The target is the molybdenum ABC transporter ATP-binding protein from Azonexaceae.

Target sequence: MDDDPLLIAAVVPPPGINADLPVRAFVADLRARGVRVAGLLQDMLPTASGCNICLVDIETGDSYPISQRLGSQSASCTLDPGALADASRVMRRIAEDGAELVVFNRFSGMEAEGDGFAGEMLDFMSCAIPVLTIVQEKHLPAWRHFTGGMACELPPEAQALDDWYARLGR

Starting minibinder sequence: SLMTLEELIPDYREIIEKRAPDNPKVAEVLDEAEGGGFKTALQMLAFLYKKLREYLGKDEAIRIVLEMSAALAEKREHRRAAAQ

Modelled complex:
């Protein structure tokens, strides 16, 4: 059995650090070099509530606004199940078309419970396609269980992402 | 350190008996995996997920594989600690 977990990586930012930025730059650099990178990135749309999260398809630029405002004066957000279903269909199409690297915006409580993108993540791991995601520290124990301890944990830094990708031999 | 399927089989059989009792097709999945000649734990778990999804559907297959992955993670951590 392999005990060198290189194929699956999570960027694990300290609380308050935005890992989307270094991951987005890394993806853009790989795509500029002709690497077929597919999946979802996360974009935050500033509002008075601060609760607009969009998932953006890396290949097409299509966006799926997955958070809903509950009202103009509410601090609460509710996930949009239709937008999540649309994003899941994107991931399923990528599984059929293939990719050289797949990015999931997050591994979080939904995936830890077997919901959200858990099934799609398992599908890509089954195809031996490299997987990159972002895992907040509070979700790290669940991520380790989800991946069977077979994942690399990276700081939110360009050099760490580049080093990981180079070790894949791509 | 390396881990073999034989080291995982007792935990995985217990999980299957708990989650899919009285299902001989699912019980046979472990027998098939044992003879599969997998080179990595990821290959083995990927095979198990695909077979379990076929027999039990996606939702139940995910739940079983998550328990199997957790057991693997704990065994890998224990082996790593013992090697130090």
């Amino acid at each position: 059995m392999d005990d060198d977990p290189l194929l699956i990586a999570a960027v694990v930012p300290p609380p308050g650090i935005n890992a989307d930025l270094p991951v987005r730059a890394f993806v853009a650099d790989l795509r500029a070099r002709g690497v077929r990178v597919a999946g979802l990135l996360q974009d935050m749309l500033p509002t008075a509530s601060g609760c607009n999260i969009c998932l953006v398809d890396i290949e097409t630029g299509d966006s799926y606004p997955i958070s809903q405002r509950l009202g103009s004066q509410s601090a609460s957000c509710t996930l949009d199940p239709g937008a999540l279903a649309d994003a899941s269909r994107v991931m399923r199409r990528i599984a059929e078309d293939g990719a050289e690297l797949v990015v999931f915006n997050r591994f979080s409580g939904m995936e830890a419970e077997g919901d959200g993108f858990a099934g799609e993540m398992l599908d890509f791991m089954s195809c031996a396609i490299p997987v990159l995601t972002i895992v907040q520290e509070k979700h790290l124990p669940a991520w380790r269980h989800f991946t069977g301890g077979m994942a690399c944990e990276l700081p939110p830094e360009a050099q760490a992402l580049d080093d990981w990708y180079a070790r894949l031999g791509r | 350190s390396l881990m073999t399927l034989e080291e995982l089989i007792p935990d995985y059989r217990e999980i299957i008996e708990k989650r899919a009792p009285d299902n001989p097709k699912v019980a046979e999945v472990l027998d098939e995996a044992e003879g599969g000649g997998f080179k990595t734990a990821l290959q083995m778990l990927a095979f198990l997920y695909k077979k379990l999804r076929e027999y039990l559907g996606k939702d139940e297959a995910i739940r079983i594989v998550l328990e199997m992955s957790a057991a693997l993670a704990e065994k890998r951590e224990h082996r790593r600690a013992a090697a130090q």

All structures and binding effects described here are computed rather than measured.

What does the binder replacement D11K do to binding, compared with the starting design?

Result: Predicted binding is greatly reduced. Position 11, in the binder's first helix, has no lasting contact with the target as either aspartate or lysine. Binder A41 loses contact with target M150, but the contacts do not explain why this charge reversal costs so much. The starting design remains the running best.

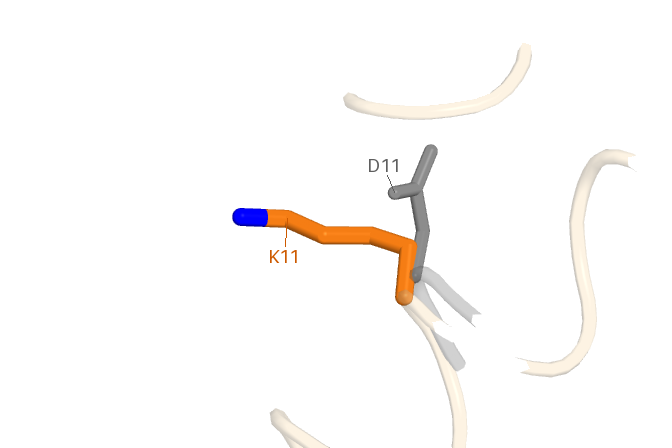
D11K, with the old side chain gray and the new one orange; target residues, blue in other close-ups, are too distant to appear. In every panel, a dashed line is a polar contact in that particular model; a bond that most other predictions lack is treated as absent in the text.

For binding to the target, is the R76T candidate an upgrade or a downgrade?

Result: A predicted downgrade. In the binder's fourth helix, R76 hydrogen-bonds to the backbone of target D3 and G149 and rests against D3 and M150. Threonine only grazes target G148, G149 and M150, and is probably too short to supply those bonds. Binder A46 gains contact with target M125, while binder A41 loses target M150.

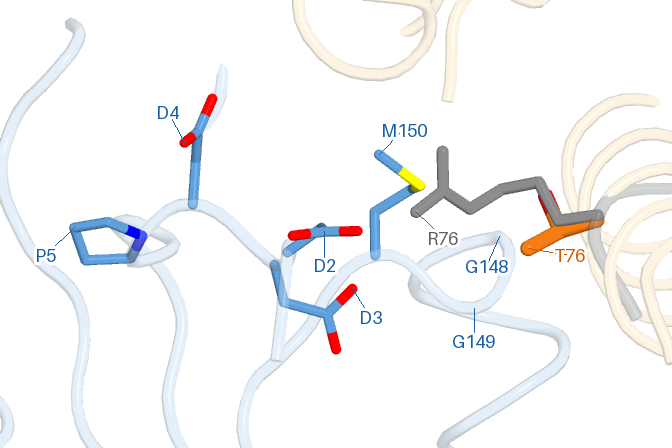
R76T beside target D3, G148, G149 and M150.

How does A73R+E74D affect complex formation with the target?

Result: Complex formation is predicted to be disfavoured. Binder A73, in the fourth helix, originally sits against target H145 and G148, and binder E74 brushes that histidine. The candidate adopts a different pose, in which R73 hydrogen-bonds to the backbone of target G119 and forms a salt bridge with target D123, while D74 has no stable partner. The new bonds apparently fail to make up for the original arrangement.

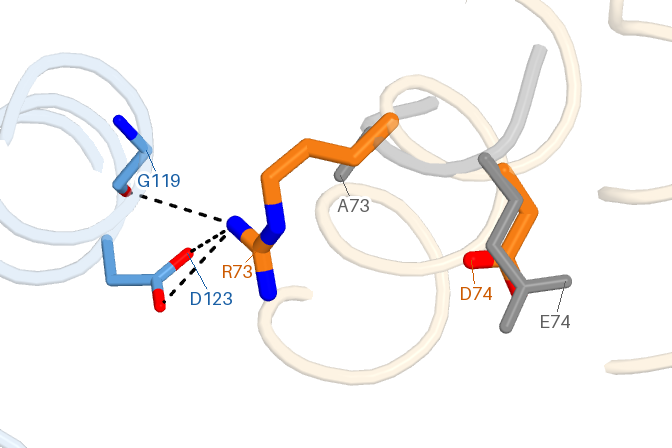
A73R+E74D near target G119 and D123, with the old binder laid onto the new pose.

Is binding lost with P10D+R76E?

Result: Yes, predicted binding declines sharply. Position 10, in the binder's first helix, has no regular target contact before or after. Binder E76 still touches target M150 but lacks arginine's hydrogen bonds, as expected of a side chain that cannot donate to backbone carbonyls. The pose shifts, and binder I62 leaves target G119 and L122, although binder R80 gains a bond to the backbone of target G149. The share due to each replacement is unknown.

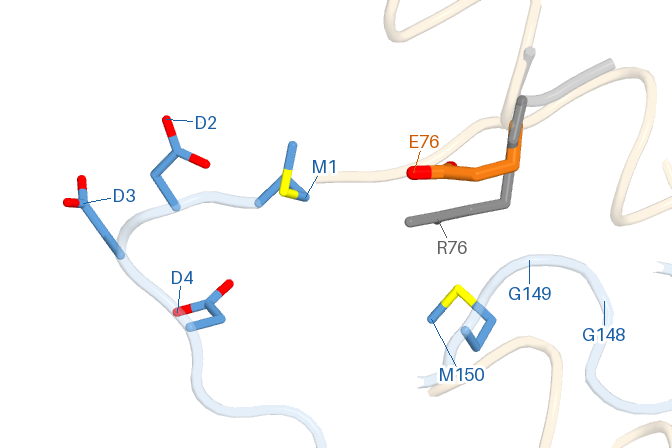
R76E among target D2, D3, G149 and M150.

Is the binder worse after L66Y than the running best is?

Result: Yes, it is predicted to bind far worse. L66, in the binder's fourth helix, makes a hydrophobic contact with target F146. With tyrosine, the binder cannot be placed reliably on the target. A rigid ring tipped with a hydroxyl may fit poorly here, but there are no dependable contacts to confirm it.

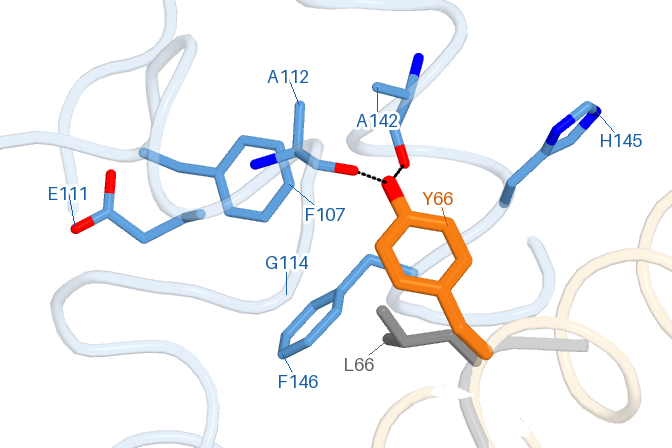
L66Y with target E111, G114, H145 and F146.

What is the binding consequence of R53Y?

Result: Reduced binding is predicted. R53, in the binder's third helix, forms a salt bridge with target D123, whereas tyrosine finds no consistent partner. Losing the charge pair is the likely cause.

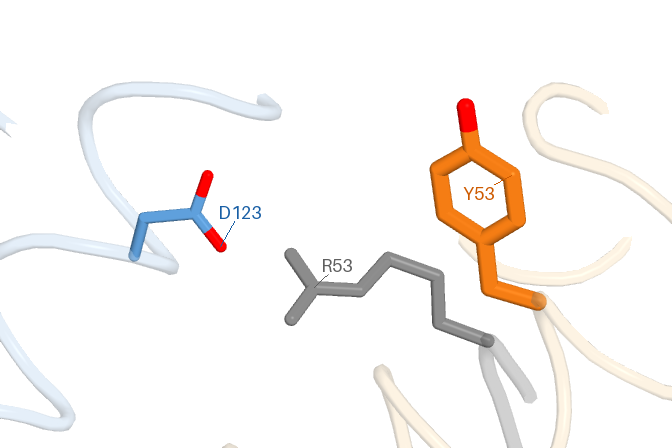
R53Y and target D123.

Is the A70G candidate an upgrade or a downgrade on the running best?

Result: A large predicted downgrade. A70, in the binder's fourth helix, lies against target H145, and their backbones share a hydrogen bond. Glycine keeps only a faint contact. Binder A73 also loses target H145 and binder A41 loses target M150, though binder L2 picks up target D2. Removing the methyl group probably costs both close packing and helix stability.

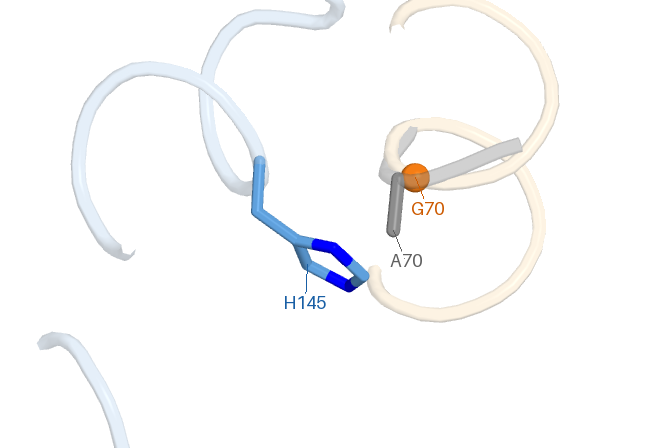
A70G next to target H145.

What effect does L66M have on complex formation?

Result: Complex formation is predicted to be favoured. Methionine keeps leucine's contact with target F146 and also reaches target G114. Its flexible, unbranched side chain may follow this surface better while remaining hydrophobic. The gain comes even though binder A41 and L42 lose their respective contacts with target M150 and I8, so the A41 contact seems dispensable. L66M is carried forward into the running best.

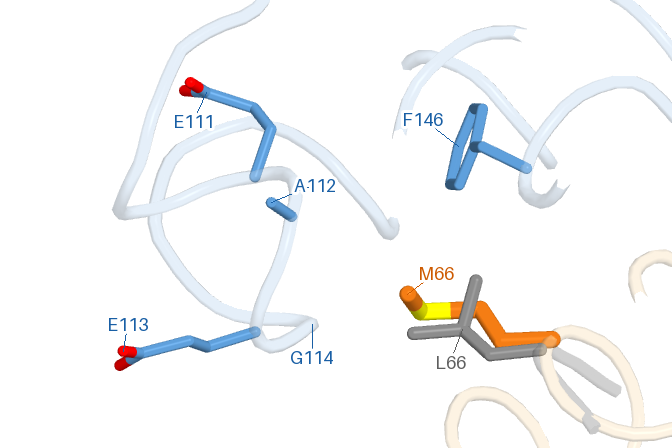
L66M with target E111, A112, E113, G114 and F146.

Is binding lost with M66R?

Result: Yes, modelled binding falls steeply. Binder M66 nestles against target G114 and F146, while the arginine candidate has no trustworthy pose from which to read contacts. Taken with tyrosine, this suggests that the position needs a nonpolar side chain of moderate size, and that length and flexibility alone are not enough.

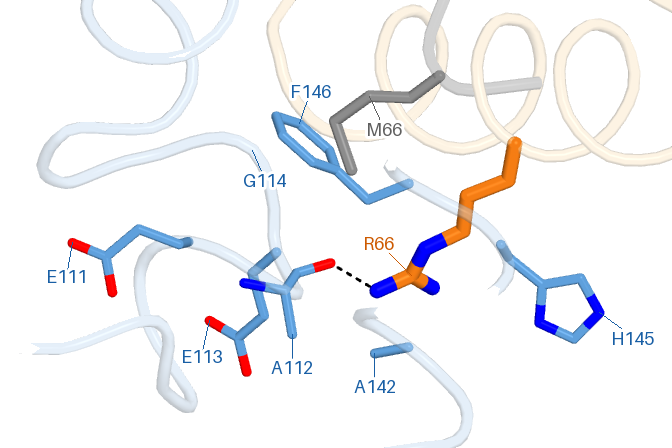
M66R with target E111, G114, H145 and F146.

Does the L45S+A46K candidate bind worse than the running best?

Result: Yes, it is expected to bind much worse. In the binder's third helix, L45 skims target M150 and A46 sits against target S126. The candidate docks differently: S45 hydrogen-bonds to the backbone of target S126 and touches C127 and A128, while K46 bonds to the backbone of target P5 and touches L7. Making this stretch polar may undermine the original fit, though neither replacement is tested alone.

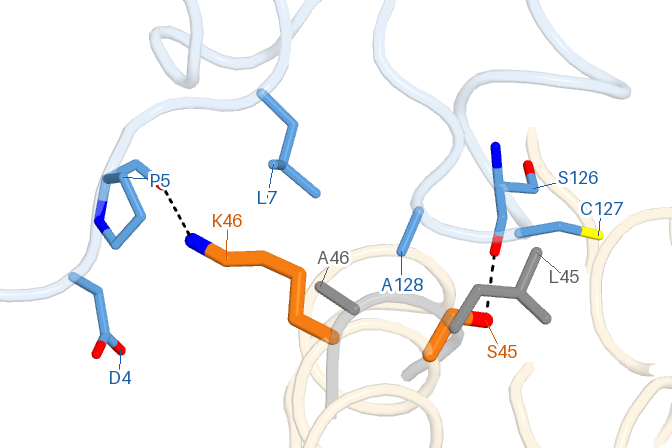
L45S+A46K near target P5, L7, S126, C127 and A128, with the old binder laid onto the new pose.

What does L2I+E74T mean for binding to the target?

Result: Predicted binding is reduced. In the running best, L2 in the binder's opening loop lightly touches target D3, and binder E74 hydrogen-bonds to target H145. Neither new residue holds a target contact. Threonine's shorter reach plausibly costs the hydrogen bond, but the loop replacement may also contribute.

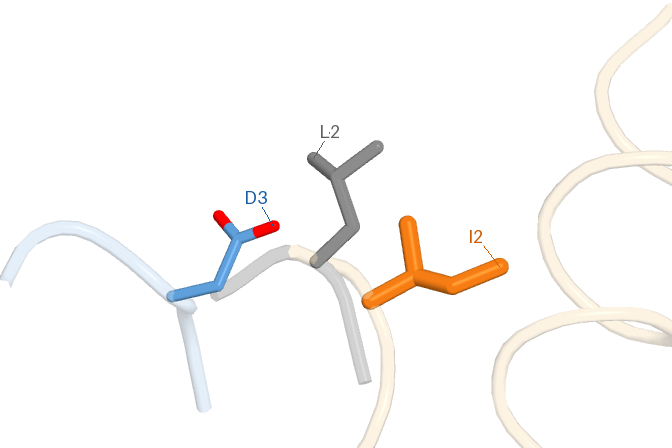
L2I and target D3.

For binding, is the S1G candidate an upgrade or a downgrade?

Result: Neither; the prediction is a sideways move. The binder's first residue goes from a marginal contact with target D3 to equally marginal ones with target M1 and D2. Its side chain seems to matter little, and the running best keeps serine.

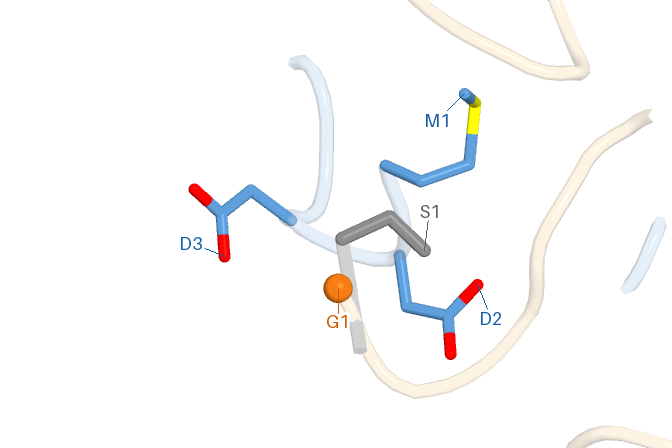
S1G near target M1, D2 and D3.

How does complex formation respond to R53Y+A73K?

Result: It is predicted to be strongly disfavoured. Binder Y53 again lacks the salt bridge to target D123, and binder K73 contacts target R144 and G148 in place of H145 and G148. As the pose shifts, binder L42 gains target M125 and T147, but binder I62 loses target L122 and binder M66 loses target G114 and F146. R53Y alone costs less in the earlier design, so lysine may add a penalty, perhaps by bringing positive charge near target R144.

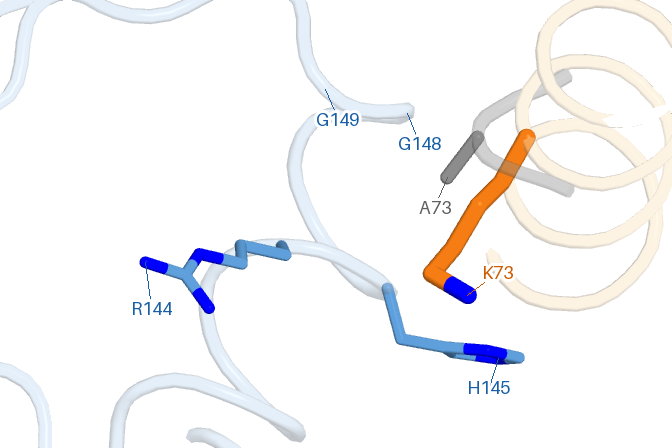
A73K with target R144, H145, G148 and G149.

Is binding lost with A46Q?

Result: Yes, computed binding declines. Glutamine keeps alanine's contact with target S126, and adds both packing and a backbone hydrogen bond with target M125. These extra contacts do not explain the decline. A small residue may simply fit this part of the third helix best, since burying a larger polar group means stripping away its water.

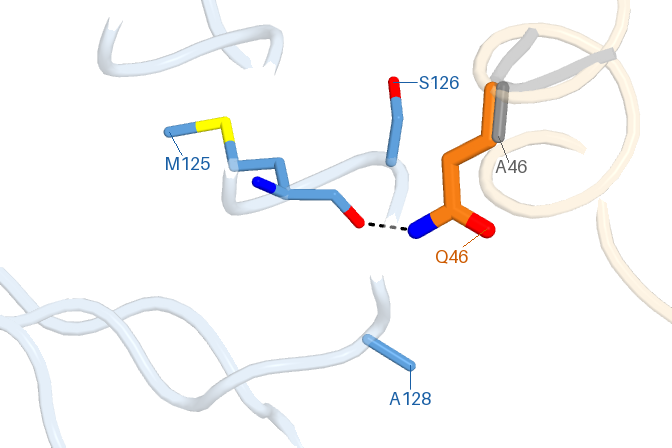
A46Q beside target M125, S126 and A128.

Is the binder worse after L72S+A73N than the running best is?

Result: Yes, its predicted binding is far weaker. L72, in the binder's fourth helix, covers target G148 and M150, and serine holds on to neither. Binder N73 retains target H145 and G148 and adds R144. The loss of leucine's hydrophobic contact is a plausible cause, although its effect cannot be separated from that of asparagine.

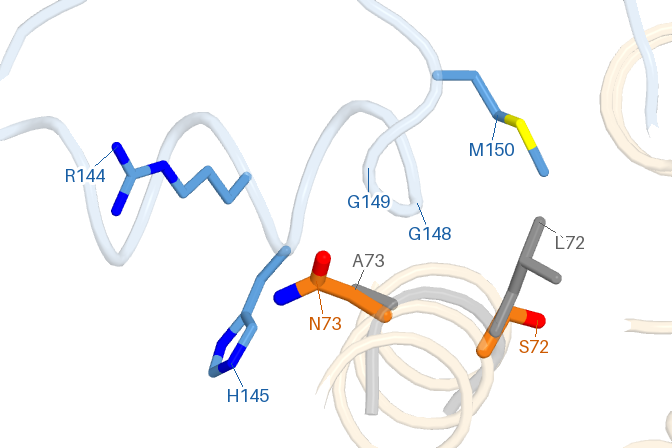
L72S+A73N with target R144, H145, G148 and M150.

What is the binding consequence of Y49L+S69R?

Result: Greatly reduced binding is predicted. Y49, in the binder's third helix, lies against target L122 and D123 and hydrogen-bonds to D123. Binder S69, in the fourth helix, touches target F146 and bonds to its backbone. The candidate's placement is too uncertain to assign new contacts. Leucine lacks tyrosine's hydroxyl and arginine may overfill serine's space, so either or both could be responsible.

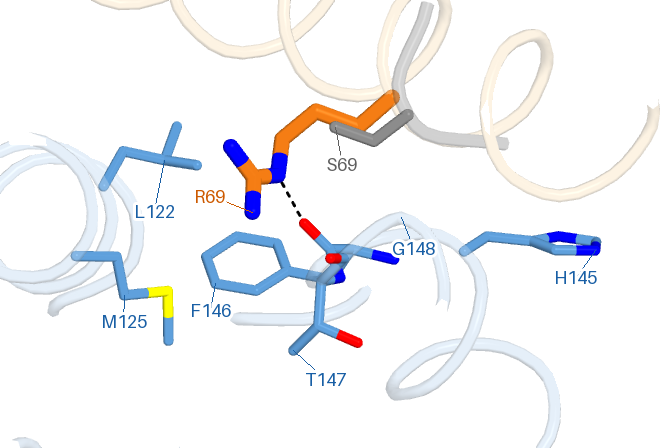
S69R with target L122, M125, F146 and T147.

Is the K58R+A73Y candidate an upgrade or a downgrade?

Result: A predicted upgrade. In the binder's fourth helix, R58 keeps lysine's contact with target G119 and its salt bridge to E120, and adds a bridge to D123, despite lying near positively charged target R92. Binder Y73 extends alanine's contacts with target H145 and G148 to R144 and G149. Arginine's broad charged group and tyrosine's flat ring could both help, but neither is isolated.

Elsewhere, binder K39 gains a backbone hydrogen bond with target D2, binder L42 and M44 gain target M125 and M1 respectively, and binder L72 loses target G148. Both replacements join L66M in the running best.

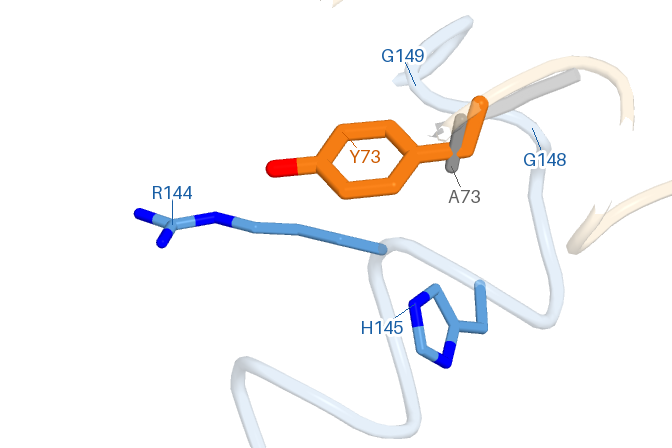
A73Y with target R144, H145, G148 and G149.

What effect does L42Y have on complex formation?

Result: Complex formation is predicted to be favoured. L42, in the binder's third helix, meets a hydrophobic patch of target L7, M125 and M150. Tyrosine keeps these contacts, adds target I8 and hydrogen-bonds to the backbone of M125. Its ring probably fills the patch more fully while its hydroxyl finds a polar partner. Binder Y49 gains target S126, while the recent contacts of binder K39 and M44 disappear, as does a bond from binder R76 to the backbone of target G148. L42Y is carried forward.

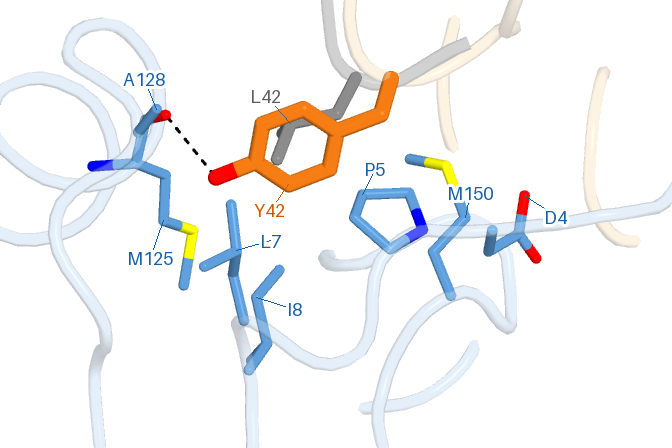
L42Y among target L7, I8, M125 and M150.

The best design overall is L42Y+K58R+L66M+A73Y. It has a confidently modelled interface and is predicted to bind far better than the starting design.

Final sequence: SLMTLEELIPDYREIIEKRAPDNPKVAEVLDEAEGGGFKTAYQMLAFLYKKLREYLGRDEAIRIVMEMSAALYEKREHRRAAAQ

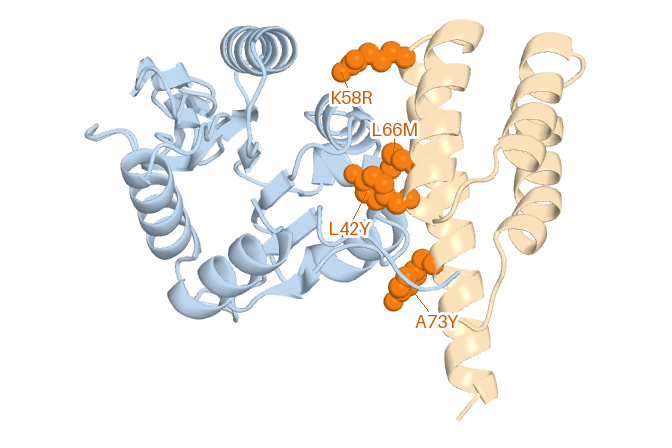
The whole final complex, with the target pale blue, the binder pale orange and side chains that differ from the start as orange spheres.

Against this target, the predictions favour an interface carried by the binder's third and fourth helices. For packing, they favour tyrosine at binder position 42 against target L7, I8, M125 and M150, and methionine at 66 against target G114 and F146, supported by binder I62 and L72. The target's acidic E120 and D123 are met by binder R53 and R58, with a hydrogen bond from binder Y49 to D123. Arginine at 58 is favoured jointly with tyrosine at 73, which covers target R144, H145, G148 and G149. Small residues appear to suit the close approaches at binder A46, S69 and A70, while the longer binder E74 and R76 reach target H145 and D2.

The predictions argue against tyrosine or arginine at binder position 66, glycine at 70, glutamine at 46, and giving up the arginines at 53 or 76. Lysine at 11 is also disfavoured, for reasons the contacts do not reveal. Arginine, lysine and asparagine at 73, serine at 45 or 72, and Y49L+S69R all warrant caution, though that evidence comes only from paired replacements.